Designing a minibinder against a DsbD domain protein

The target is a protein-disulfide reductase DsbD domain-containing protein from an unclassified Paraflavitalea.

Target sequence: MRSYFLLLLVTIGFSTLQAQDKAVNWTANARKIDNKTYEVRIVAEIGNNWHLYSQNAGPDMPAPTVISFNRNPLVLVNGKPKEVGKLITKKEAALDAVVNYYEQRVEFVQVVKLKGKVKTNFTGKVEYTVCNNTRCLPPADYDFTVNIGG

Starting minibinder: MKEVLNAVDEALKKMTNEELEETVEAGNDLHAALIGSAEPKVLFTLFYTAIAGGMELYRRAKQ

Computed backbone of the complex, before any changes:
Amino acid sequence: MRSYFLLLLVTIGFSTLQAQDKAVNWTANARKIDNKTYEVRIVAEIGNNWHLYSQNAGPDMPAPTVISFNRNPLVLVNGKPKEVGKLITKKEAALDAVVNYYEQRVEFVQVVKLKGKVKTNFTGKVEYTVCNNTRCLPPADYDFTVNIGG
Amino acid sequence: MKEVLNAVDEALKKMTNEELEETVEAGNDLHAALIGSAEPKVLFTLFYTAIAGGMELYRRAKQ
């Protein structure tokens, strides 16, 4: 029973530890800022020692963050999300250029307008790669849904 | 440096998925092992290879 219990706790612990030690944890929310205007915030909480590249990561950087929104005819989207966080700009000697990334936390903020007095969802995808000093994890997706209107 | 990265991109496109997986793993492992000792261009090339290889696998999975 004791070894059985420890083995079970280790497997559960690895699962929860992996979730807590995830290199990045994503959330998304929306808030109304005007009659038909909503602010969508896509939030990355970045694990210690990991970093996430900016949407404008730098020339020849292979892993910029890419955010796309699914078409919704009830929702107007202009431009790209604004980045809110402590941007780190570092000269990459190998590229003779700078690279742009975030640690700890960054928010991607998109303002959208709702066509009419309706309730709908707004969905999209973040394609991202996180790296530490030695390696990068495989590219991954975060699919988000937020509700607006009503 | 651009020419080296372009050559890596072209080589990755010719690999099978199994070769890409091995190349990504090797790139990450060599980068980690050589940090602090190899020249910056070598380290970046290993880093780039691992990331670009992973991106190629990702792109193929979406098709």
């Amino acid at each position: 029973m004791r070894s059985y219990f420890l083995l079970l706790l280790v497997t559960i612990g690895f699962s929860t530890l992996q979730a807590q030690d995830k290199a990045v944890n994503w959330t998304a929310n929306a808030r109304k800022i005007d009659n038909k205007t909503y602010e969508v915030r896509i939030v990355a909480e970045i694990g210690n020692n990991w970093h996430l590249y900016s949407q404008n990561a730098g020339p020849d950087m292979p892993a910029p963050t890419v955010i796309s929104f699914n078409r919704n005819p009830l929702v107007l989207v202009n431009g790209k999300p604004k980045e809110v966080g402590k941007l780190i700009t570092k000269k990459e000697a190998a590229l003779d250029a700078v690279v742009n990334y975030y640690e700890q936390r960054v928010e991607f903020v998109q303002v959208v307008k709702l066509k009419g007095k309706v309730k709908t969802n707004f969905t999209g995808k973040v394609e991202y790669t996180v790296c530490n000093n030695t390696r990068c994890l495989p590219p991954a997706d975060y699919d988000f849904t937020v509700n607006i209107g009503g | 440096m651009k020419e080296v990265l372009n050559a890596v991109d072209e080589a990755l496109k010719k690999m099978t998925n199994e070769e890409l997986e091995e190349t990504v793993e090797a790139g990450n492992d060599l980068h980690a092992a050589l940090i602090g000792s190899a020249e910056p261009k070598v380290l970046f090339t290993l880093f780039y290879t691992a990331i670009a290889g992973g991106m190629e696998l990702y792109r193929r999975a979406k098709q």

All structures and outcomes here are computed predictions, not measurements.

Is any binding benefit predicted from Asn28Gln + Phe47Lys? Binder Asn28, in helix 2, rests on target Arg135 and hydrogen-bonds to the Cys136 backbone, while Phe47, in helix 3, lies against target Met61 and Cys136. Yes, there is a predicted benefit, and this candidate becomes the parent, the design that new substitutions build on. Gln28 keeps the same contacts, and Lys47 only grazes target His51, Tyr53 and Cys136. The longer amide may reach the backbone more comfortably, but neither substitution can be credited alone.

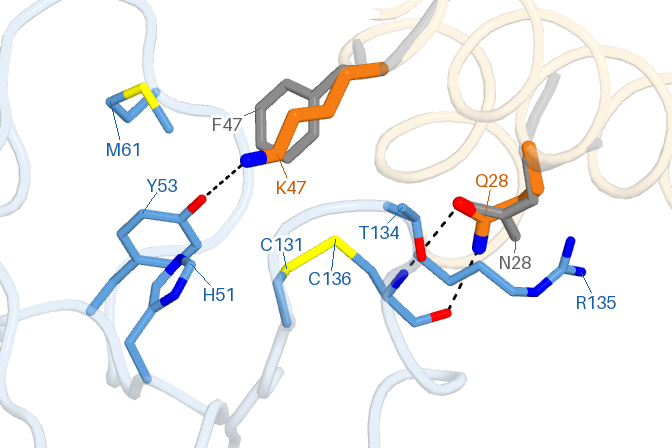
Phe47Lys and Asn28Gln near target Tyr53, Met61, Arg135 and Cys136, with old side chains gray, new ones orange and target residues blue. Only one of the repeated predictions is pictured each time, with dashes for its possible hydrogen bonds; a bond that most other predictions lack is treated as absent in the text.

True or false: Met1Leu + Lys2Glu + Glu25Thr + Tyr58Met is predicted to favor binding. In the parent, Met1 brushes target Ala94 and Leu95, Lys2 pairs with target Asp60, and Glu25 with target Arg135. Tyr58, in helix 3, lies across target Glu127, Pro139 and Asp141, hydrogen-bonding to the last. False; predicted binding is far worse, and the parent stays. No reliable pose emerges, but giving up salt bridges and the tyrosine hydroxyl while placing an acid near Asp60 could explain the loss.

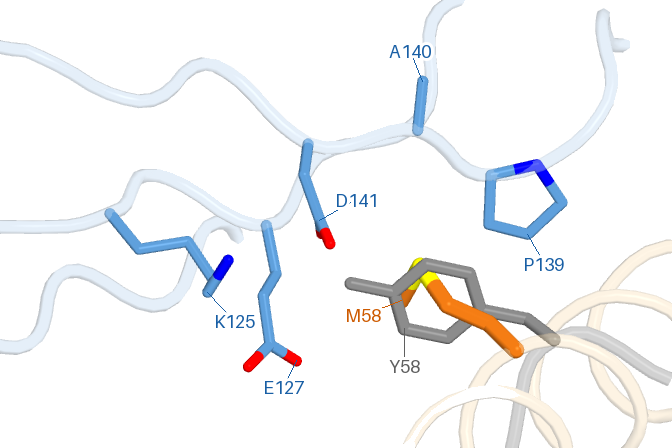
Tyr58Met beside target Glu127, Pro139 and Asp141.

Does Lys41Gly + Tyr48Trp leave predicted binding intact? Both sit in helix 3, where Lys41 hardly reaches target Ala94 and Tyr48 rests on target Pro62. Yes, it is essentially untouched, and the parent is kept. Gly41 skims target Glu92 and Leu95, and Trp48 spreads over target Asp60, Met61 and Pro62. Binder Leu5 and Phe44 lose some packing while other contacts form, so the larger ring may simply redistribute contact.

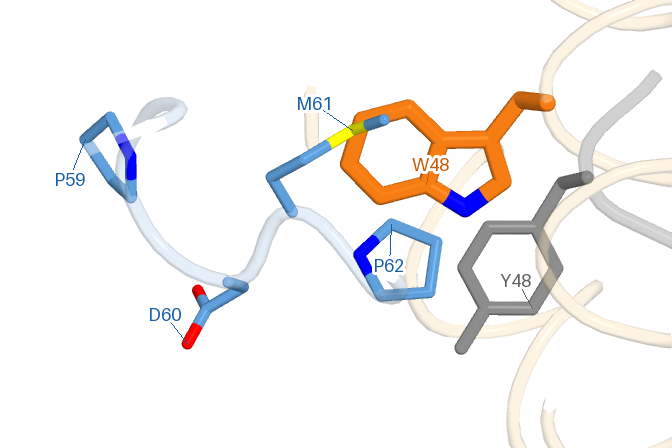
Tyr48Trp against target Asp60, Met61 and Pro62.

Would Glu25Asn + Ala32Arg bring a predicted benefit? In helix 2, Glu25 forms a salt bridge with target Arg135, and Ala32 sits against target Thr134. None; the pair is a modelled liability and is dropped. Asn25 makes no lasting contact, and Arg32 still touches Thr134 but brings its positive charge close to Arg135. Trading attraction for repulsion is the likely cost.

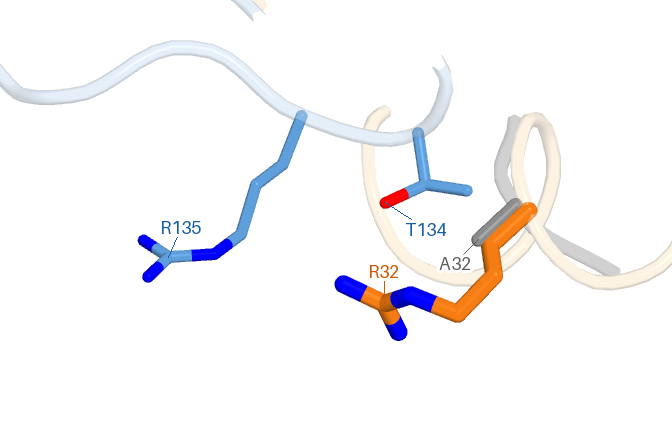
Ala32Arg next to target Thr134 and Arg135.

True or false: Met55Gln, at a helix 3 residue that leans on target Pro139, should favor binding in the model. False; predicted binding is about the same, so the parent stands. Gln55 leans on target Ala63 instead. A polar side chain of similar length apparently serves as well as methionine here.

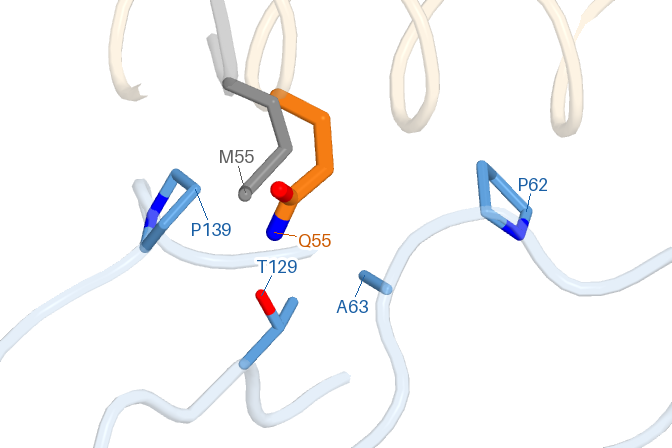
Met55Gln among target Pro62, Ala63 and Pro139.

Does predicted binding survive Glu56Val, at a helix 3 position with no stable target contact? Yes, essentially unchanged, and the parent remains. Val56 makes no contact either, which probably explains the indifference. Elsewhere, binder Arg59 gains a salt bridge to target Glu127 and Leu5 leaves target Asp60.

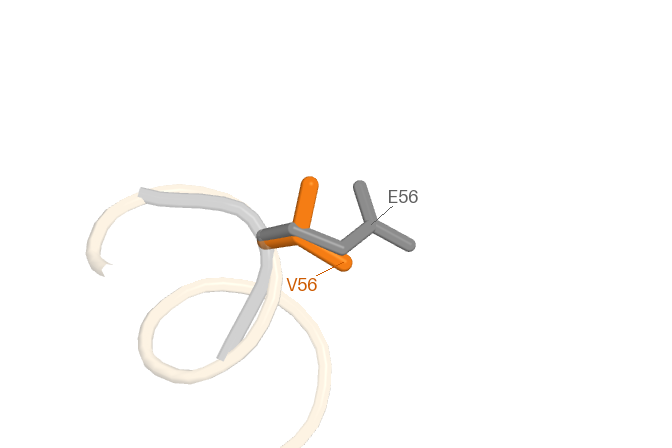
Glu56Val, with the old binder overlaid on the new pose and no target residue near enough to draw.

Is anything gained in the prediction from Gln28Trp + Pro40Tyr + Phe44Tyr + Tyr48Trp? Gln28 holds the backbone of target Cys136. In helix 3, Pro40 grazes target Ala93 and Ala94, Phe44 covers target Met61, Glu92, Ala94 and Leu95, and Tyr48 meets target Pro62. No, modelled binding is worse, and the candidate is set aside. Tyr40 hydrogen-bonds to target Glu92, Tyr44 to the Asp60 backbone, and Trp48 touches Asp60 and Pro62. Trp28 lies along target Thr134 to Cys136 but loses the backbone hydrogen bond, which may matter more than the added aromatic surface.

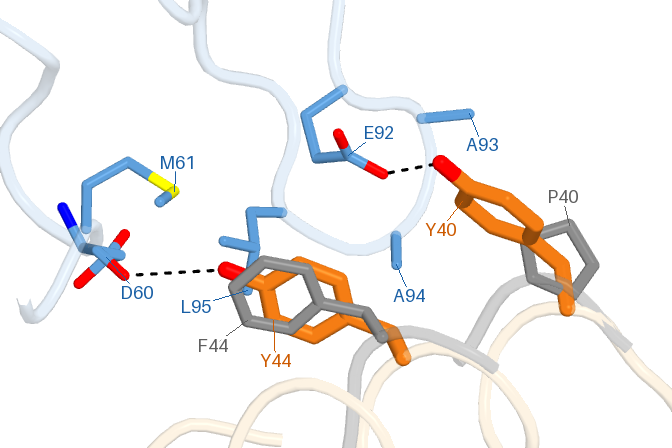
Phe44Tyr and Pro40Tyr near target Asp60, Glu92, Ala93, Ala94 and Leu95.

True or false: Ala32Tyr + Ile51Tyr is expected to strengthen binding. Ala32 abuts target Thr134, and Ile51, midway along helix 3, nestles against target Pro62 and Cys136. False; predicted binding drops sharply, and the parent is retained. The complex has no dependable pose. Plausibly one or both of these close-fitting sites lack room for a tyrosine ring.

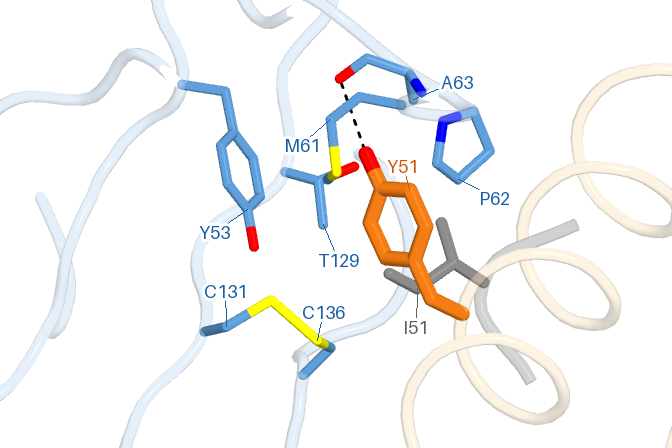
Ile51Tyr amid target Tyr53, Met61, Pro62, Cys131 and Cys136.

Does Glu25Lys + Asp29Thr preserve predicted binding? Both helix 2 acids form salt bridges with target Arg135. No, it impairs modelled binding and is not kept. Neither new residue holds on to the target, and binder Gln28 loses its packing on Arg135 too. This arginine seems to need negatively charged partners.

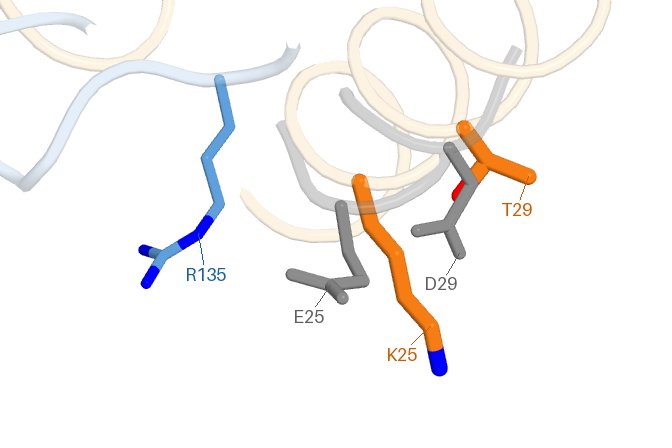
Glu25Lys and Asp29Thr facing target Arg135.

Is there a computed benefit from Leu5Phe + Ile35Leu + Pro40Leu + Phe44Asn? Leu5, in helix 1, touches target Asp60, and the loop residue Ile35 touches target Thr134. Pro40 and Phe44 face the target helix carrying Ala94 and Leu95. No benefit and no harm are predicted, so the parent continues. Phe5 stays on Asp60, Leu35 makes only glancing contact, and Leu40 and Asn44 both meet Leu95. Binder Lys2 loses its bridge to Asp60. That bridge and the ring at 44 look dispensable, though new packing may compensate.

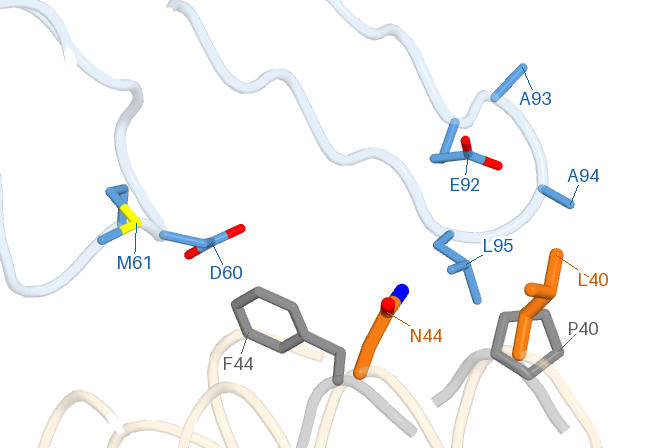
Phe44Asn and Pro40Leu near target Met61, Glu92, Ala94 and Leu95.

True or false: the prediction favors Lys2Pro + Phe44Leu + Tyr58Arg + Lys62Glu over the parent. Lys2 pairs with target Asp60, Phe44 covers target Met61 and the Leu95 region, and Tyr58 hydrogen-bonds to target Asp141. Lys62, at the end of helix 3, also pairs with Asp141, close to target Lys125. False; modelled binding is much worse, and the candidate is discarded. Pro2 and Glu62 make no stable contact, and Leu44 keeps only Leu95. Arg58 bridges to target Glu127 and Asp141 but nears Lys125. Reversing the charge at 62, beside those acids, is one plausible culprit.

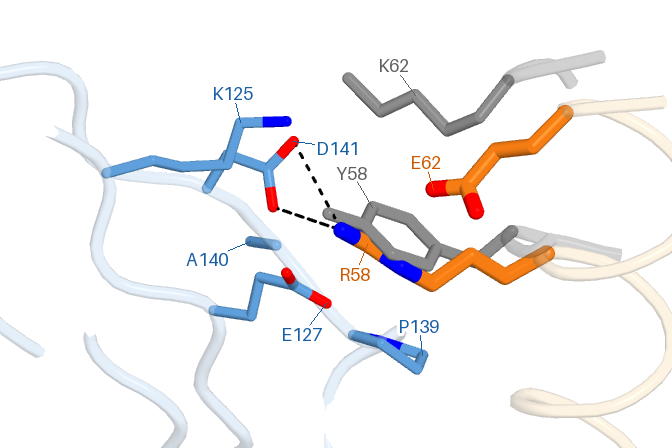
Tyr58Arg and Lys62Glu near target Lys125, Glu127 and Asp141.

Is predicted binding intact after His31Arg + Ala33Glu + Met55Arg + Tyr58Arg? In helix 2, His31 packs against target Thr134 and hydrogen-bonds to its backbone, while Ala33 touches no target residue. Met55 and Tyr58 share target Pro139. Yes, it is about level, and the parent holds. Arg31 bonds to the backbone of target Asn133, Arg55 to that of target Pro62, and Glu33 stays free. Arg58 again bridges to target Glu127 and Asp141, so it can be tolerated, which suggests the previous loss involved its companions.

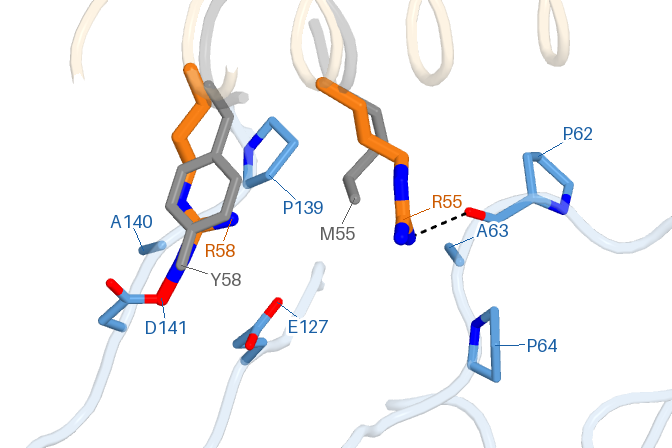
Tyr58Arg and Met55Arg with target Pro62, Glu127, Pro139 and Asp141.

Does Leu5Asn + Glu25Tyr + Asp29Trp + Tyr48Leu offer a predicted benefit? Leu5 and Tyr48 rest on target Asp60 and Pro62 respectively, and the acids pair with target Arg135. None; it is a computed liability, and the parent stays. Asn5 gains hydrogen bonds to Asp60, but Leu48 only skims that loop, Tyr25 and Trp29 find no partner, and binder His31 lets go of target Thr134. Aromatic rings can stack with arginine, yet here they appear unable to replace the acids.

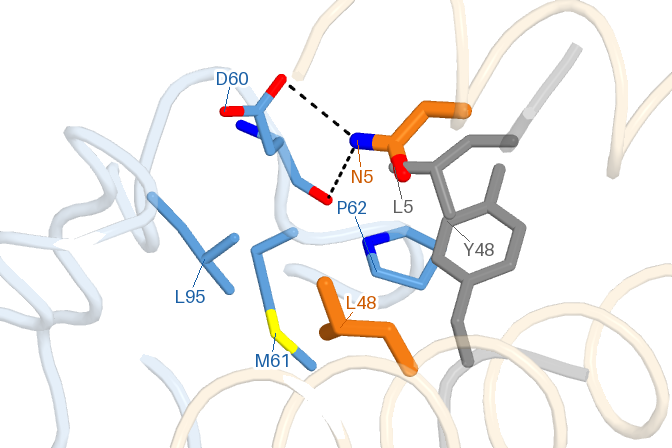
Leu5Asn and Tyr48Leu around target Asp60, Met61 and Pro62.

True or false: Glu25Asp + Asp29Phe + Lys47Glu + Lys62Phe would favor modelled binding. Glu25 and Asp29 hold target Arg135, Lys47 lightly touches target His51, Tyr53 and Cys136, and Lys62 pairs with target Asp141. False; predicted binding falls steeply, and nothing is carried forward. With no trustworthy pose, the cause is uncertain, though disturbing charge pairs at separate patches could leave the binder poorly anchored.

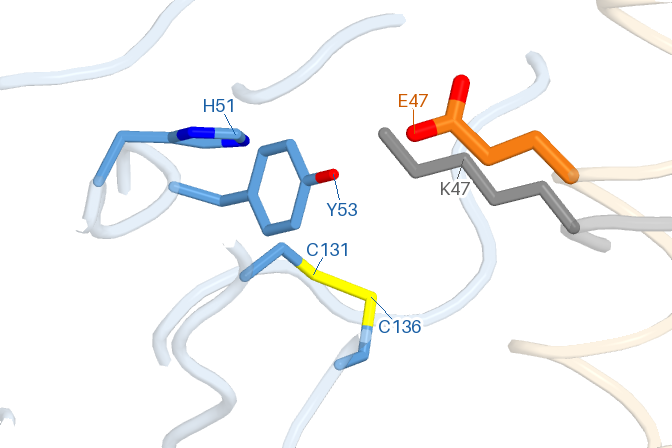
Lys47Glu near target His51, Tyr53, Cys131 and Cys136.

Does His31Tyr leave predicted binding intact, given that His31 packs against target Thr134 and hydrogen-bonds to its backbone? Yes, and it improves the prediction, making this the new parent. Tyr31 keeps the packing without the hydrogen bond. Binder Lys41 now reaches target Leu95 and Lys47 reaches target Cys131, while Phe44 shifts from target Met61 and Ala94 toward Ala97, and Ile35 leaves Thr134. The larger ring may seat the binder better, although the contacts do not settle why.

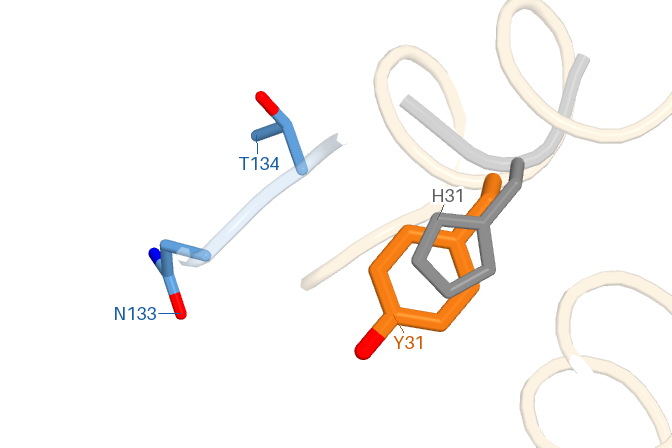
His31Tyr beside target Asn133 and Thr134.

Is any benefit expected from Glu39Asp + Phe44Ala + Ile51Leu + Met55Gln? The loop residue Glu39 has no steady partner. In this parent, Phe44 touches target Asp60, Leu95 and Ala97, Ile51 touches target Met61, Pro62 and Cys136, and Met55 spans target Ala63 and Pro139. Yes, predicted binding improves, and all four substitutions pass into the new parent. Asp39 stays free, Ala44 meets only Leu95, Leu51 keeps the same neighbors, and Gln55 rests on Pro62 and Ala63. Binder Lys62 moves away from target Lys125 and pairs with Glu127. Less bulk at 44 may let helix 3 settle, but the credit cannot be divided.

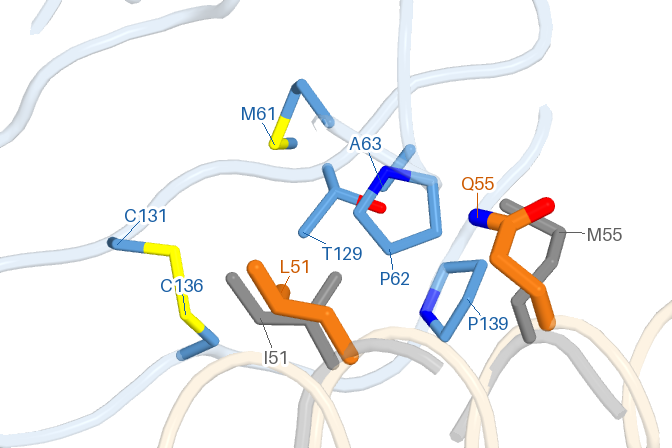
Ile51Leu and Met55Gln among target Met61, Pro62, Ala63, Cys136 and Pro139.

True or false: Leu51Arg is predicted to favor binding, where Leu51 fits against target Met61, Pro62 and Cys136. False; computed binding is far poorer, and leucine stays. Arg51 retains those neighbors and even hydrogen-bonds to target Tyr53. Putting a long, charged side chain into this largely nonpolar site probably costs much more than the bond returns.

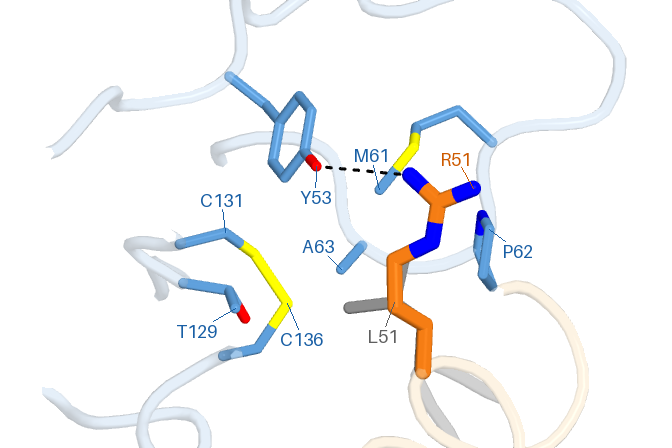
Leu51Arg with target Tyr53, Met61, Pro62 and Cys136.

Does predicted binding hold up under Leu5Trp, when Leu5 in helix 1 touches target Asp60 and Leu95? Yes, it is essentially the same, and the parent is unchanged. Trp5 contacts only Asp60, while binder Lys41 moves from target Ala94 to Leu95. This position seems open enough to accept a large ring without profiting from it.

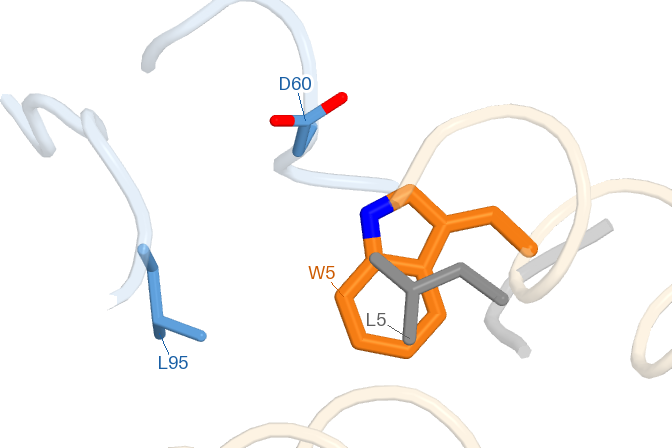
Leu5Trp near target Asp60 and Leu95.

Is a binding benefit predicted from Leu5Gly + Glu25Arg + Ala52Ile + Lys62Asp? Leu5 lies on target Asp60 and Leu95, and Ala52, in helix 3, on target Pro62. Glu25 pairs with target Arg135, and Lys62 with target Glu127. None; the set is a severe predicted liability, and the parent is kept. No convincing pose forms. The charge reversals would turn attractions into repulsions, while glycine may loosen helix 1 and isoleucine may crowd Pro62.

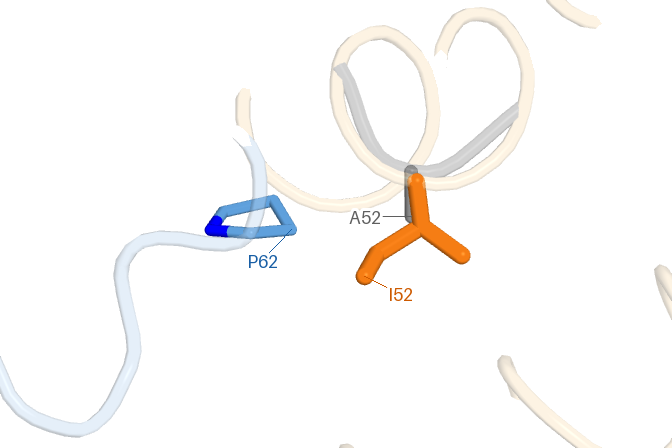
Ala52Ile beside target Pro62, with the candidate overlaid on the parent's pose.

The best design overall carries Asn28Gln + His31Tyr + Glu39Asp + Phe44Ala + Phe47Lys + Ile51Leu + Met55Gln. Its modelled interface is confident, and its predicted binding is far better than that of the starting design.

Final sequence: MKEVLNAVDEALKKMTNEELEETVEAGQDLYAALIGSADPKVLATLKYTALAGGQELYRRAKQ

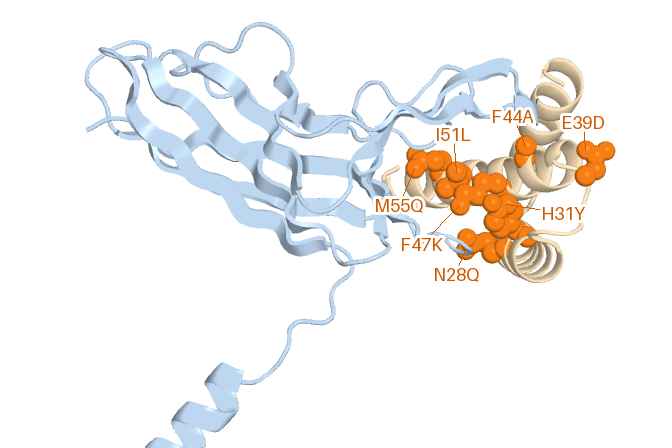
The whole final complex, with the target pale blue, the binder pale orange and side chains that differ from the start as orange spheres.

Against this target, the predictions favor a nonpolar center with matched charges on either side. Binder position 51 suits a medium aliphatic side chain such as leucine against target Met61, Pro62 and Cys136, with an aromatic at 48 and alanine at 52 on Pro62. Along helix 2, they favor acids at 25 and 29 for target Arg135, glutamine at 28 for the Cys136 backbone, and tyrosine at 31 and alanine at 32 against Thr134. At the end of helix 3, Tyr58 and a positive Lys62 suit target Pro139, Glu127 and Asp141. Positions 5, 44, 55 and 56 appear more forgiving.

The predictions argue most directly against arginine at 51. They also disfavor removing the acids facing Arg135, replacing Lys62 and adding bulk at 32 or 51, although that evidence comes from combined substitutions. Extra hydrogen bonds or aromatic surface bring no predicted gain in candidates that give up these features.